Scientist: The target is a mammalian interleukin with this sequence: MWLLWAVLALAHSVGGPGPPSCPWEPFAGLVAVMEDLGSRNDGTLYTPDSLSVCPKEVLHCFVLELSVIGYEEGPLTGRTVNRLKRSLEQLATHLWGPRGGAASGPCPLCEGHPERPVPQFLAKLLELLQVACAGAHRAG

The starting antibody Fv is: VH: QVQLQESGPELVKPGASVKISCKASGYTFPDYVMSWVKQSNGKSLEWIGIIYSDNGETNYNQKFKGKATLTVDQASSTAYMQLNSLTSEDSAVYYCVRYEKKPNREQYWGQGTTLTVSS VL: DIVLTQSPSSIYASLGERVTLTCKASQDITILLNWFQQKPGKSPKTLIYRISKLADGVPSRFSGGGSGQDYSLTISSLEFEDIGIYYCLQLDVDGSTFGGGTRLEIK

Structure prediction before any mutation:
């Protein structure tokens, strides 16, 4: 309960004065996955550290790794994960457009990113989305 | 050790129904997902659907909606698949399959149930 | 729906030979691509999971690779026990897709 409240409060404050520039659905979905999992999953996932170089490709890597969680944790978590994946695809279009920014150079394969425990993976995704949405607000 | 024991071979007439069982042992039945697979002509494999053993929720391959019904009985650690309105195209070997969780995600397969639909 | 196309449908190879099987997806797929083997009269057994990770107890002569739509399984040195049918499988909570299989025989 308090984690969802804290995340939603951070999402609203990220944009500064006025409404946030990003839709709320990916943040709510991510918190829902975190709540469904708790600390149950003891696996590791390839976890990118930054969206700055290959933003669309890196977000795609997160989406692929979320599929591992959805498959392993059963139908309740799987449905929540699928909603999150769809909302992340919509967020990517919102942030970078349908054409998506072409990377200026080669992007790492998803398997080239460090493996981190599932809770750290989810927390990193949340962090990177907050940063990306704060940057979009400033640019607008 | 994980074992999945399926019910024996079935010979049935077109238009009938059949219920195949898969008794699980060697693990905590509600903690895992049971999947069902059809093997035709000794080679062609098709996913039928999955059932979550803790609450009975299902997700079916669209091709098998209305053909197959998946259920579980937690008390006996047994999964069931009922096939309705049988035709000769339903003649196949049917497997129940349980997937192992991390770290190695090994699949555990039943021995298969041969279904023959013949007049 | 995703279609996995395996080729070749059959391989006849000599002991010790390097053998490569392919699996092509009709669209980009998830990282949950597995390979499994079915020996005659036996239940299937997983060889490779998550594209390239070896399942427990599987000999190191087996390897997997690929990305996007193109995936492969390689046996570096064929042994007699490797006779059987090999399948690729894409796993997803919303459905699973099997390849058509590749039958491996020894000359």
């Amino acid at each position: 309960m308090w984690l969802l409240w804290a995340v939603l409060a951070l999402a609203h404050s990220v944009g500064g004065p006025g409404p946030p520039s990003c839709p709320w659905e990916p943040f709510a979905g991510l918190v829902a996955v975190m709540e469904d999992l708790g600390s149950r999953n003891d696996g590791t996932l390839y976890t990118p550290d930054s969206l700055s170089v290959c933003p669309k490709e890196v977000l795609h890597c997160f989406v692929l790794e979320l599929s591992v969680i959805g498959y392993e944790e059963g139908p309740l978590t799987g449905r929540t994960v699928n909603r999150l994946k769809r909302s992340l695809e919509q967020l990517a279009t919102h942030l970078w457009g349908p054409r998506g920014g072409a990377a200026s150079g080669p992007c790492p394969l998803c398997e080239g990113h460090p493996e981190r425990p599932v809770p750290q993976f989810l927390a990193k995704l949340l962090e990177l989305l907050q940063v990306a949405c704060a940057g979009a607000h400033r640019a607008g | 050790q994980v074992q999945l024991q399926e019910s024996g071979p079935e010979l049935v007439k077109p238009g009938a129904s059949v219920k195949i069982s898969c008794k699980a042992s060697g693990y905590t039945f509600p903690d895992y997902v049971m999947s069902w697979v059809k093997q035709s002509n000794g080679k062609s494999l098709e996913w039928i659907g999955i059932i979550y053993s803790d609450n009975g929720e299902t997700n079916y391959n669209q091709k098998f909606k209305g053909k197959a019904t998946l259920t579980v009985d937690q008390a006996s650690s047994t999964a069931y698949m009922q096939l309705n309105s049988l035709t000769s195209e339903d003649s196949a070997v049917y497997y129940c399959v349980r997937y192992e969780k991390k770290p190695n995600r090994e699949q555990y397969w039943g021995q298969g149930t041969t279904l023959t639909v013949s007049s | 729906d995703i279609v996995l196309t395996q080729s070749p449908s059959s391989i006849y190879a000599s002991l010790g030979e390097r053998v490569t099987l392919t699996c092509k997806a009709s669209q980009d797929i998830t990282i949950l691509l597995n390979w499994f083997q079915q020996k005659p009269g036996k239940s299937p057994k997983t060889l490779i999971y998550r594209i390239s990770k070896l399942a427990d107890g599987v000999p190191s002569r087996f390897s997997g690779g690929g990305s996007g739509q193109d995936y492969s399984l390689t046996i570096s040195s064929l042994e007699f026990e490797d006779i059987g049918i090999y399948y690729c499988l894409q796993l997803d909570v919303d459905g699973s897709t099997f390849g058509g299989g590749t039958r491996l025989e020894i000359k």

Which site are we looking at?

Colleague: Mainly the target's largely helical stretch from H60 to E89, plus the loop and strand from R40 to Y46. Numbering runs sequentially along each chain. Antibody residues are marked VH or VL, and the rest are the target's. Every structure and outcome here is computed, not measured.

Scientist: What would you expect K to V at position 102 in VH to do to binding?

Colleague: Probably weaken it. The mutation removes a positive charge from CDR-H3, but neither version is placed reliably on the target, so contacts cannot explain the drop. The starting design remains the current lead.

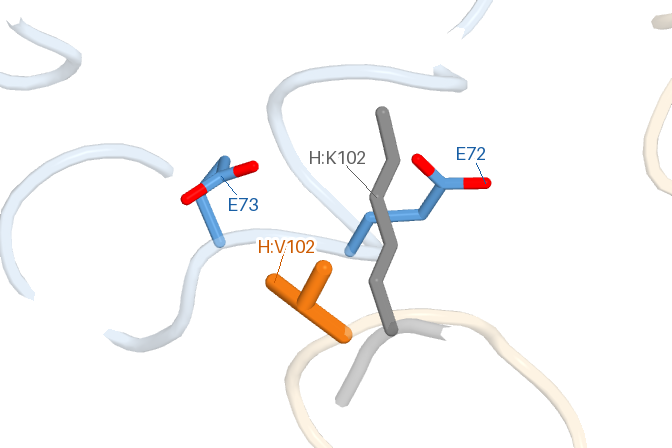
VH K to V at position 102 near target E72 and E73, the old binder overlaid on the new pose, with the old side chain gray, the new orange and target residues blue. Only one of the repeated predictions is pictured each time, with dashes for its possible hydrogen bonds; only those that persist from model to model count as bonds in the text.

Scientist: Would N to R at position 55 in VH, with K to R at position 53 and D to N at position 92 in VL, mature affinity?

Colleague: Yes, predicted affinity rises greatly, and a defined pose appears. VL R53 hydrogen-bonds to Y46 and forms a salt bridge with E115. VH R55 hydrogen-bonds to the E73 backbone, despite lying near the like-charged R40, while VL N92 only grazes Y71. Added positive charge may suit this glutamate-rich surface, though no single mutation can take the credit. All three carry forward in the current lead.

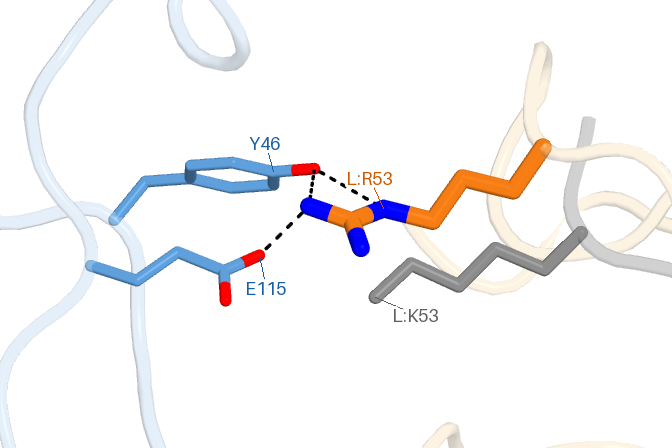
VL K to R at position 53, with target Y46 and E115.

Scientist: How does S to I at position 96 in VL alter the interaction?

Colleague: The predicted interaction is greatly diminished. The serine just brushes Y71, and with isoleucine the model cannot settle on a pose. Perhaps this part of CDR-L3 lacks room for a larger, hydrophobic side chain.

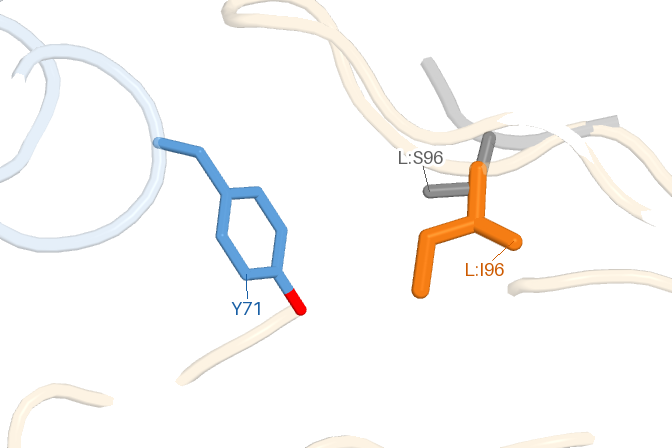
VL S to I at position 96, with target Y71.

Scientist: After R to F at position 55 in VH, does the antibody bind more or less avidly?

Colleague: Much less avidly, the prediction suggests. Phenylalanine cannot donate arginine's hydrogen bond to the E73 backbone and finds no lasting contact. The pose shifts: VL R50 gains a bond to the T44 backbone, but VH Y52 loses its hold on Y71, E72 and E73. The arginine may help position CDR-H2.

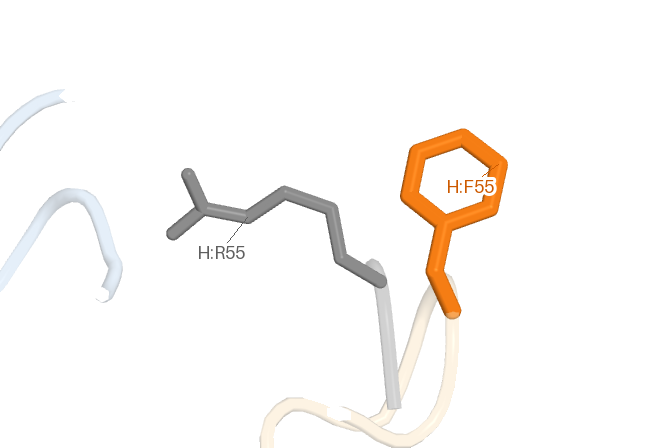
VH R to F at position 55, the old binder overlaid on the new pose, with no target residue near enough to draw.

Scientist: What would you expect from S to T at position 35 in VH, with L to R at position 32 and V to N at position 93 in VL?

Colleague: Probably far weaker binding, with no dependable pose. In the current lead, VH S35 skims Y71, VL L32 rests against V68 and Y71, and VL V93 covers G70, G74 and P75. Putting charged or polar groups on those nonpolar patches is plausibly costly, but the mutations' effects cannot be separated.

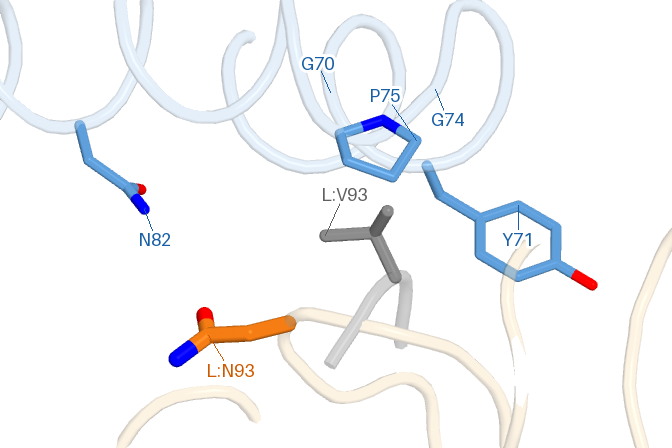
VL V to N at position 93, overlaid on the earlier pose, with target G70, Y71, G74, P75 and N82.

Scientist: Would I to G at position 29 in VL count as affinity-maturing?

Colleague: Yes, it improves predicted affinity. The isoleucine hardly reaches L64, and the glycine hardly reaches E89. The larger change is next door, where VL T30 leaves S67, hydrogen-bonds to H60 and nestles against H60 and V63. VH Y52 meanwhile loses contact with E73. Glycine may free CDR-L1 to fit the helix better. This variant becomes the current lead.

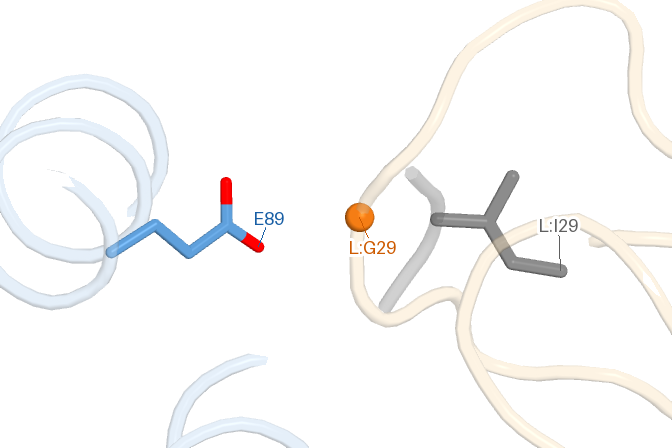
VL I to G at position 29, the old binder overlaid on the new pose, with target E89.

Scientist: How do Y to A at position 52, E to S at position 57 and K to D at position 101, all in VH, alter the interaction?

Colleague: It is sharply diminished in the model, and the placement becomes uncertain. VH Y52 normally bonds to the Y71 backbone and lies against E72 and G74, VH E57 touches P75, and VH K101 bonds to the E72 backbone. Shorter side chains presumably give up that reach, and aspartate may repel E72.

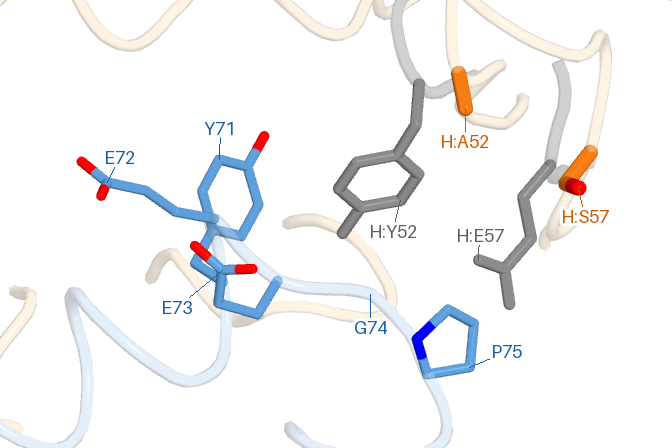
VH Y to A at position 52 and E to S at position 57, overlaid on the earlier pose, with target Y71 through P75.

Scientist: After T to K at position 30, I to G at position 51 and D to N at position 94, all in VL, is binding more or less avid?

Colleague: Far less avid, by prediction, with no convincing pose. In the current lead, VL T30 fits against H60, V63 and L64, hydrogen-bonding to H60 and, through its own backbone, to K85. VL I51 covers L64, while VL D94 only skirts R79 and N82. Lysine may be too long for threonine's niche, and glycine offers L64 no side chain, but the blame cannot be apportioned.

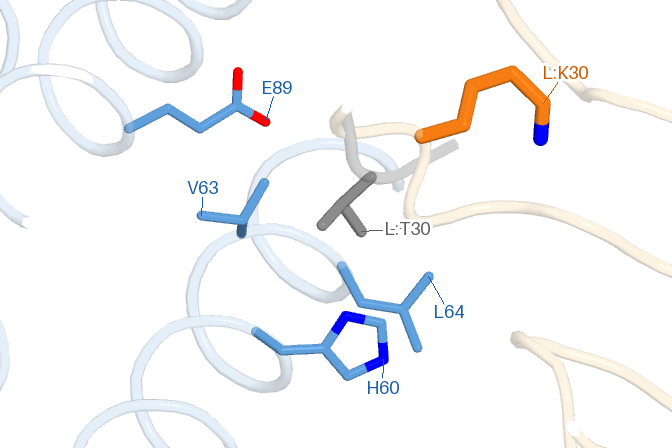
VL T to K at position 30, overlaid on the earlier pose, with target H60, V63, L64 and E89.

Scientist: What should G to P at position 95 in VL do to binding?

Colleague: Probably weaken it severely. The glycine has no persistent target contact, yet the proline variant lacks a trustworthy pose, so direct contacts don't explain it. CDR-L3 may need a backbone shape that proline's ring forbids.

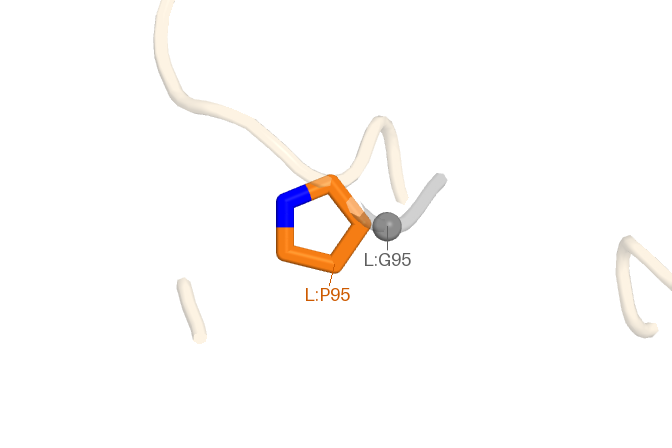
VL G to P at position 95, overlaid on the earlier pose, with no target residue close enough to show.

Scientist: Is N to P at position 104 in VH an affinity-maturing mutation?

Colleague: No, predicted affinity stays about flat. Neither residue engages the target consistently. VL L32 gains contact with L64, while VH I50 loses Y71 and VH R55 loses its bond to E73. This spot apparently tolerates proline, but the current lead stays as it is.

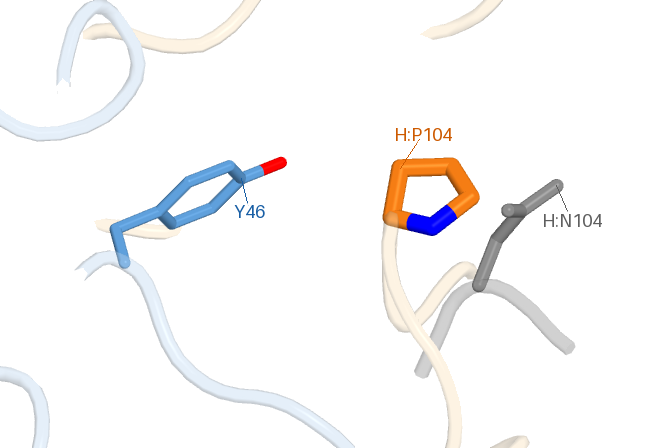
VH N to P at position 104, with target Y46.

Scientist: How does L to A at position 32 in VL alter the interaction?

Colleague: The modelled interaction is heavily diminished, and the pose is no longer assured. Leucine spans S67, V68 and Y71, which alanine's methyl group is probably too small to do. As a lone mutation, this shows that the leucine itself matters to the prediction.

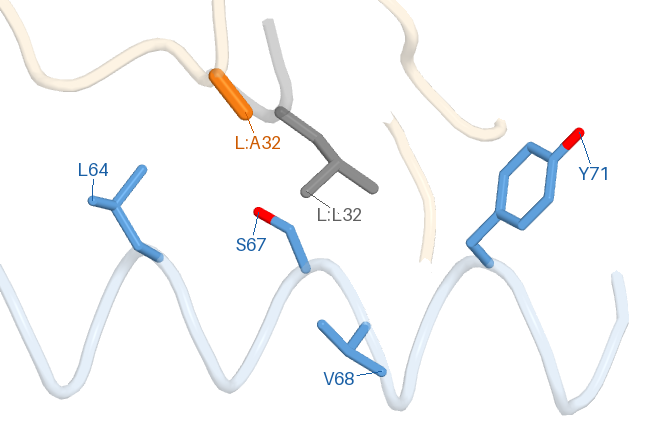
VL L to A at position 32, with target L64, S67, V68 and Y71.

Scientist: With I to L at position 50, Y to F at position 52 and Y to W at position 99, all in VH, is binding more or less avid?

Colleague: Much less avid, as computed, with no settled placement. In the current lead, VH I50 leans on Y71, VH Y52 bonds to its backbone, and VH Y99 contacts Y71 and hydrogen-bonds to E72. The mutations remove both tyrosine hydroxyls and reshape the surroundings of Y71, and either change could matter.

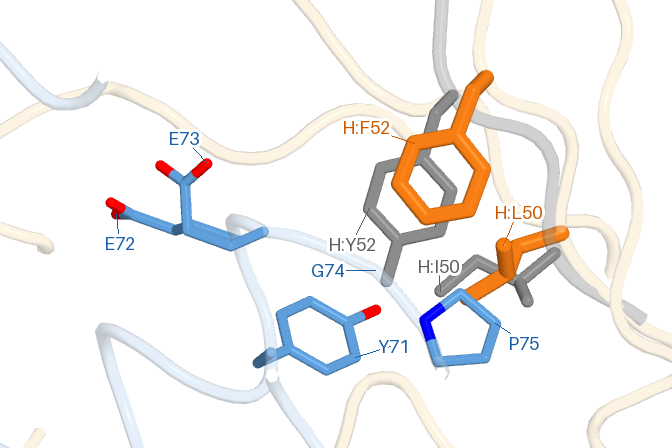
VH Y to F at position 52 and I to L at position 50, overlaid on the earlier pose, with target Y71 through P75.

Scientist: What would you expect of K to H at position 101 in VH?

Colleague: Probably a large loss of binding. Lysine lies along E72 and bonds to its backbone, whereas histidine does so with E73, and the pose moves. VH K102 gains a salt bridge with E72, but VH Y99 loses its bond to E72, VL I51 leaves L64, and VL S52 loses its bond to E111. Lysine's length and charge may keep both chains in register.

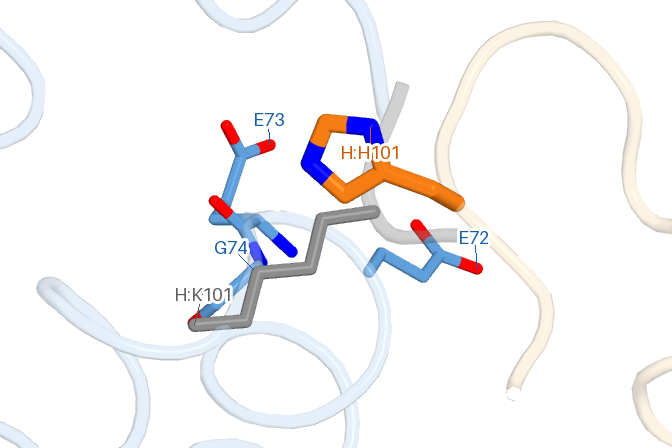
VH K to H at position 101, the old binder overlaid on the new pose, with target E72, E73 and G74.

Scientist: Would I to V at position 50 and Y to H at position 52 in VH, with L to F at position 32 in VL, mature affinity?

Colleague: No, they erode predicted affinity badly and leave the pose in doubt. All three original residues contact Y71. Valine and histidine may fall short of it, and phenylalanine may crowd it, though none is tested alone.

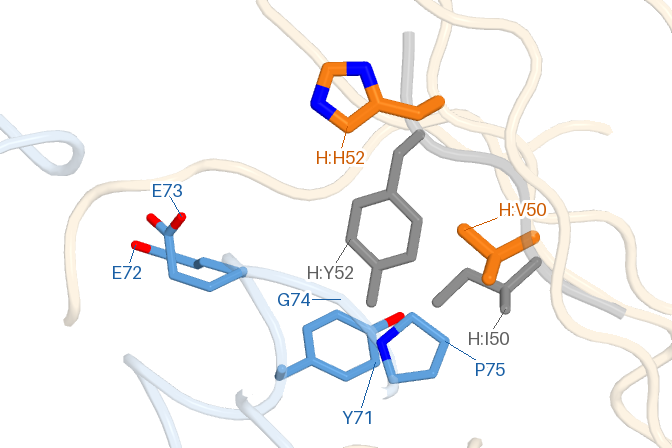
VH Y to H at position 52 and I to V at position 50, overlaid on the earlier pose, with target Y71 through P75.

Scientist: How do Y to L at position 52 in VH, with V to Y at position 93 and S to Y at position 96 in VL, alter the interaction?

Colleague: It is predicted to be much diminished, with no reliable docking. Leucine cannot make VH Y52's bond to the Y71 backbone. VL V93 sits against G74, P75 and G78, and VL S96 at the edge of Y71, where tyrosines may be too bulky.

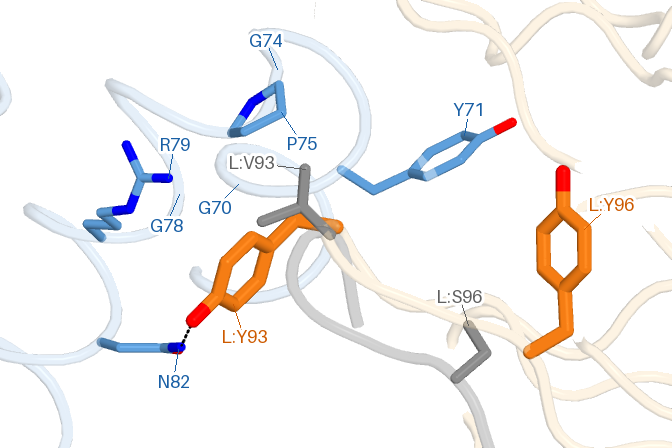
VL V to Y at position 93 and S to Y at position 96, with target G70, Y71, G74, P75, G78, R79 and N82.

Scientist: Which design comes out best overall?

Colleague: The current lead, carrying VH R55 and VL G29, R53 and N92. It is predicted to bind far better than the start, with moderate confidence in the interface. Its sequence is: VH: QVQLQESGPELVKPGASVKISCKASGYTFPDYVMSWVKQSNGKSLEWIGIIYSDRGETNYNQKFKGKATLTVDQASSTAYMQLNSLTSEDSAVYYCVRYEKKPNREQYWGQGTTLTVSS VL: DIVLTQSPSSIYASLGERVTLTCKASQDGTILLNWFQQKPGKSPKTLIYRISRLADGVPSRFSGGGSGQDYSLTISSLEFEDIGIYYCLQLNVDGSTFGGGTRLEIK

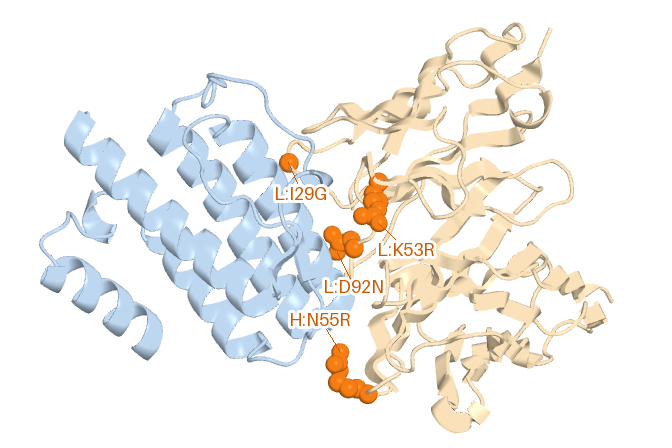
The final complex, with the target pale blue, the binder pale orange and side chains that differ from the start as orange spheres.

Scientist: So what does this target want from a binder?

Colleague: The predictions favor a close-fitting hydrophobic and aromatic cradle for Y71, made of VH V33, I50 and Y99 and VL L32 and L91, with VH Y52 bonding to its backbone. They favor long, positive side chains along the acidic surface: VH K101 and R105 at E72, VH R55 at the E73 backbone, VH K102 at D42 and VL R50 at E65. Hydrogen bonds from VL R53 to Y46, VL S52 to E111 and VL T30 to H60 secure the edges, while VL I51 and V93 supply compact nonpolar contacts. Glycine is favored over isoleucine at VL 29.

The predictions argue against shrinking VL L32, enlarging VL S96, putting proline at VL 95, or trading VH R55 or K101 for a ring. Every variant replacing VH Y52 also fares poorly, though always alongside other mutations.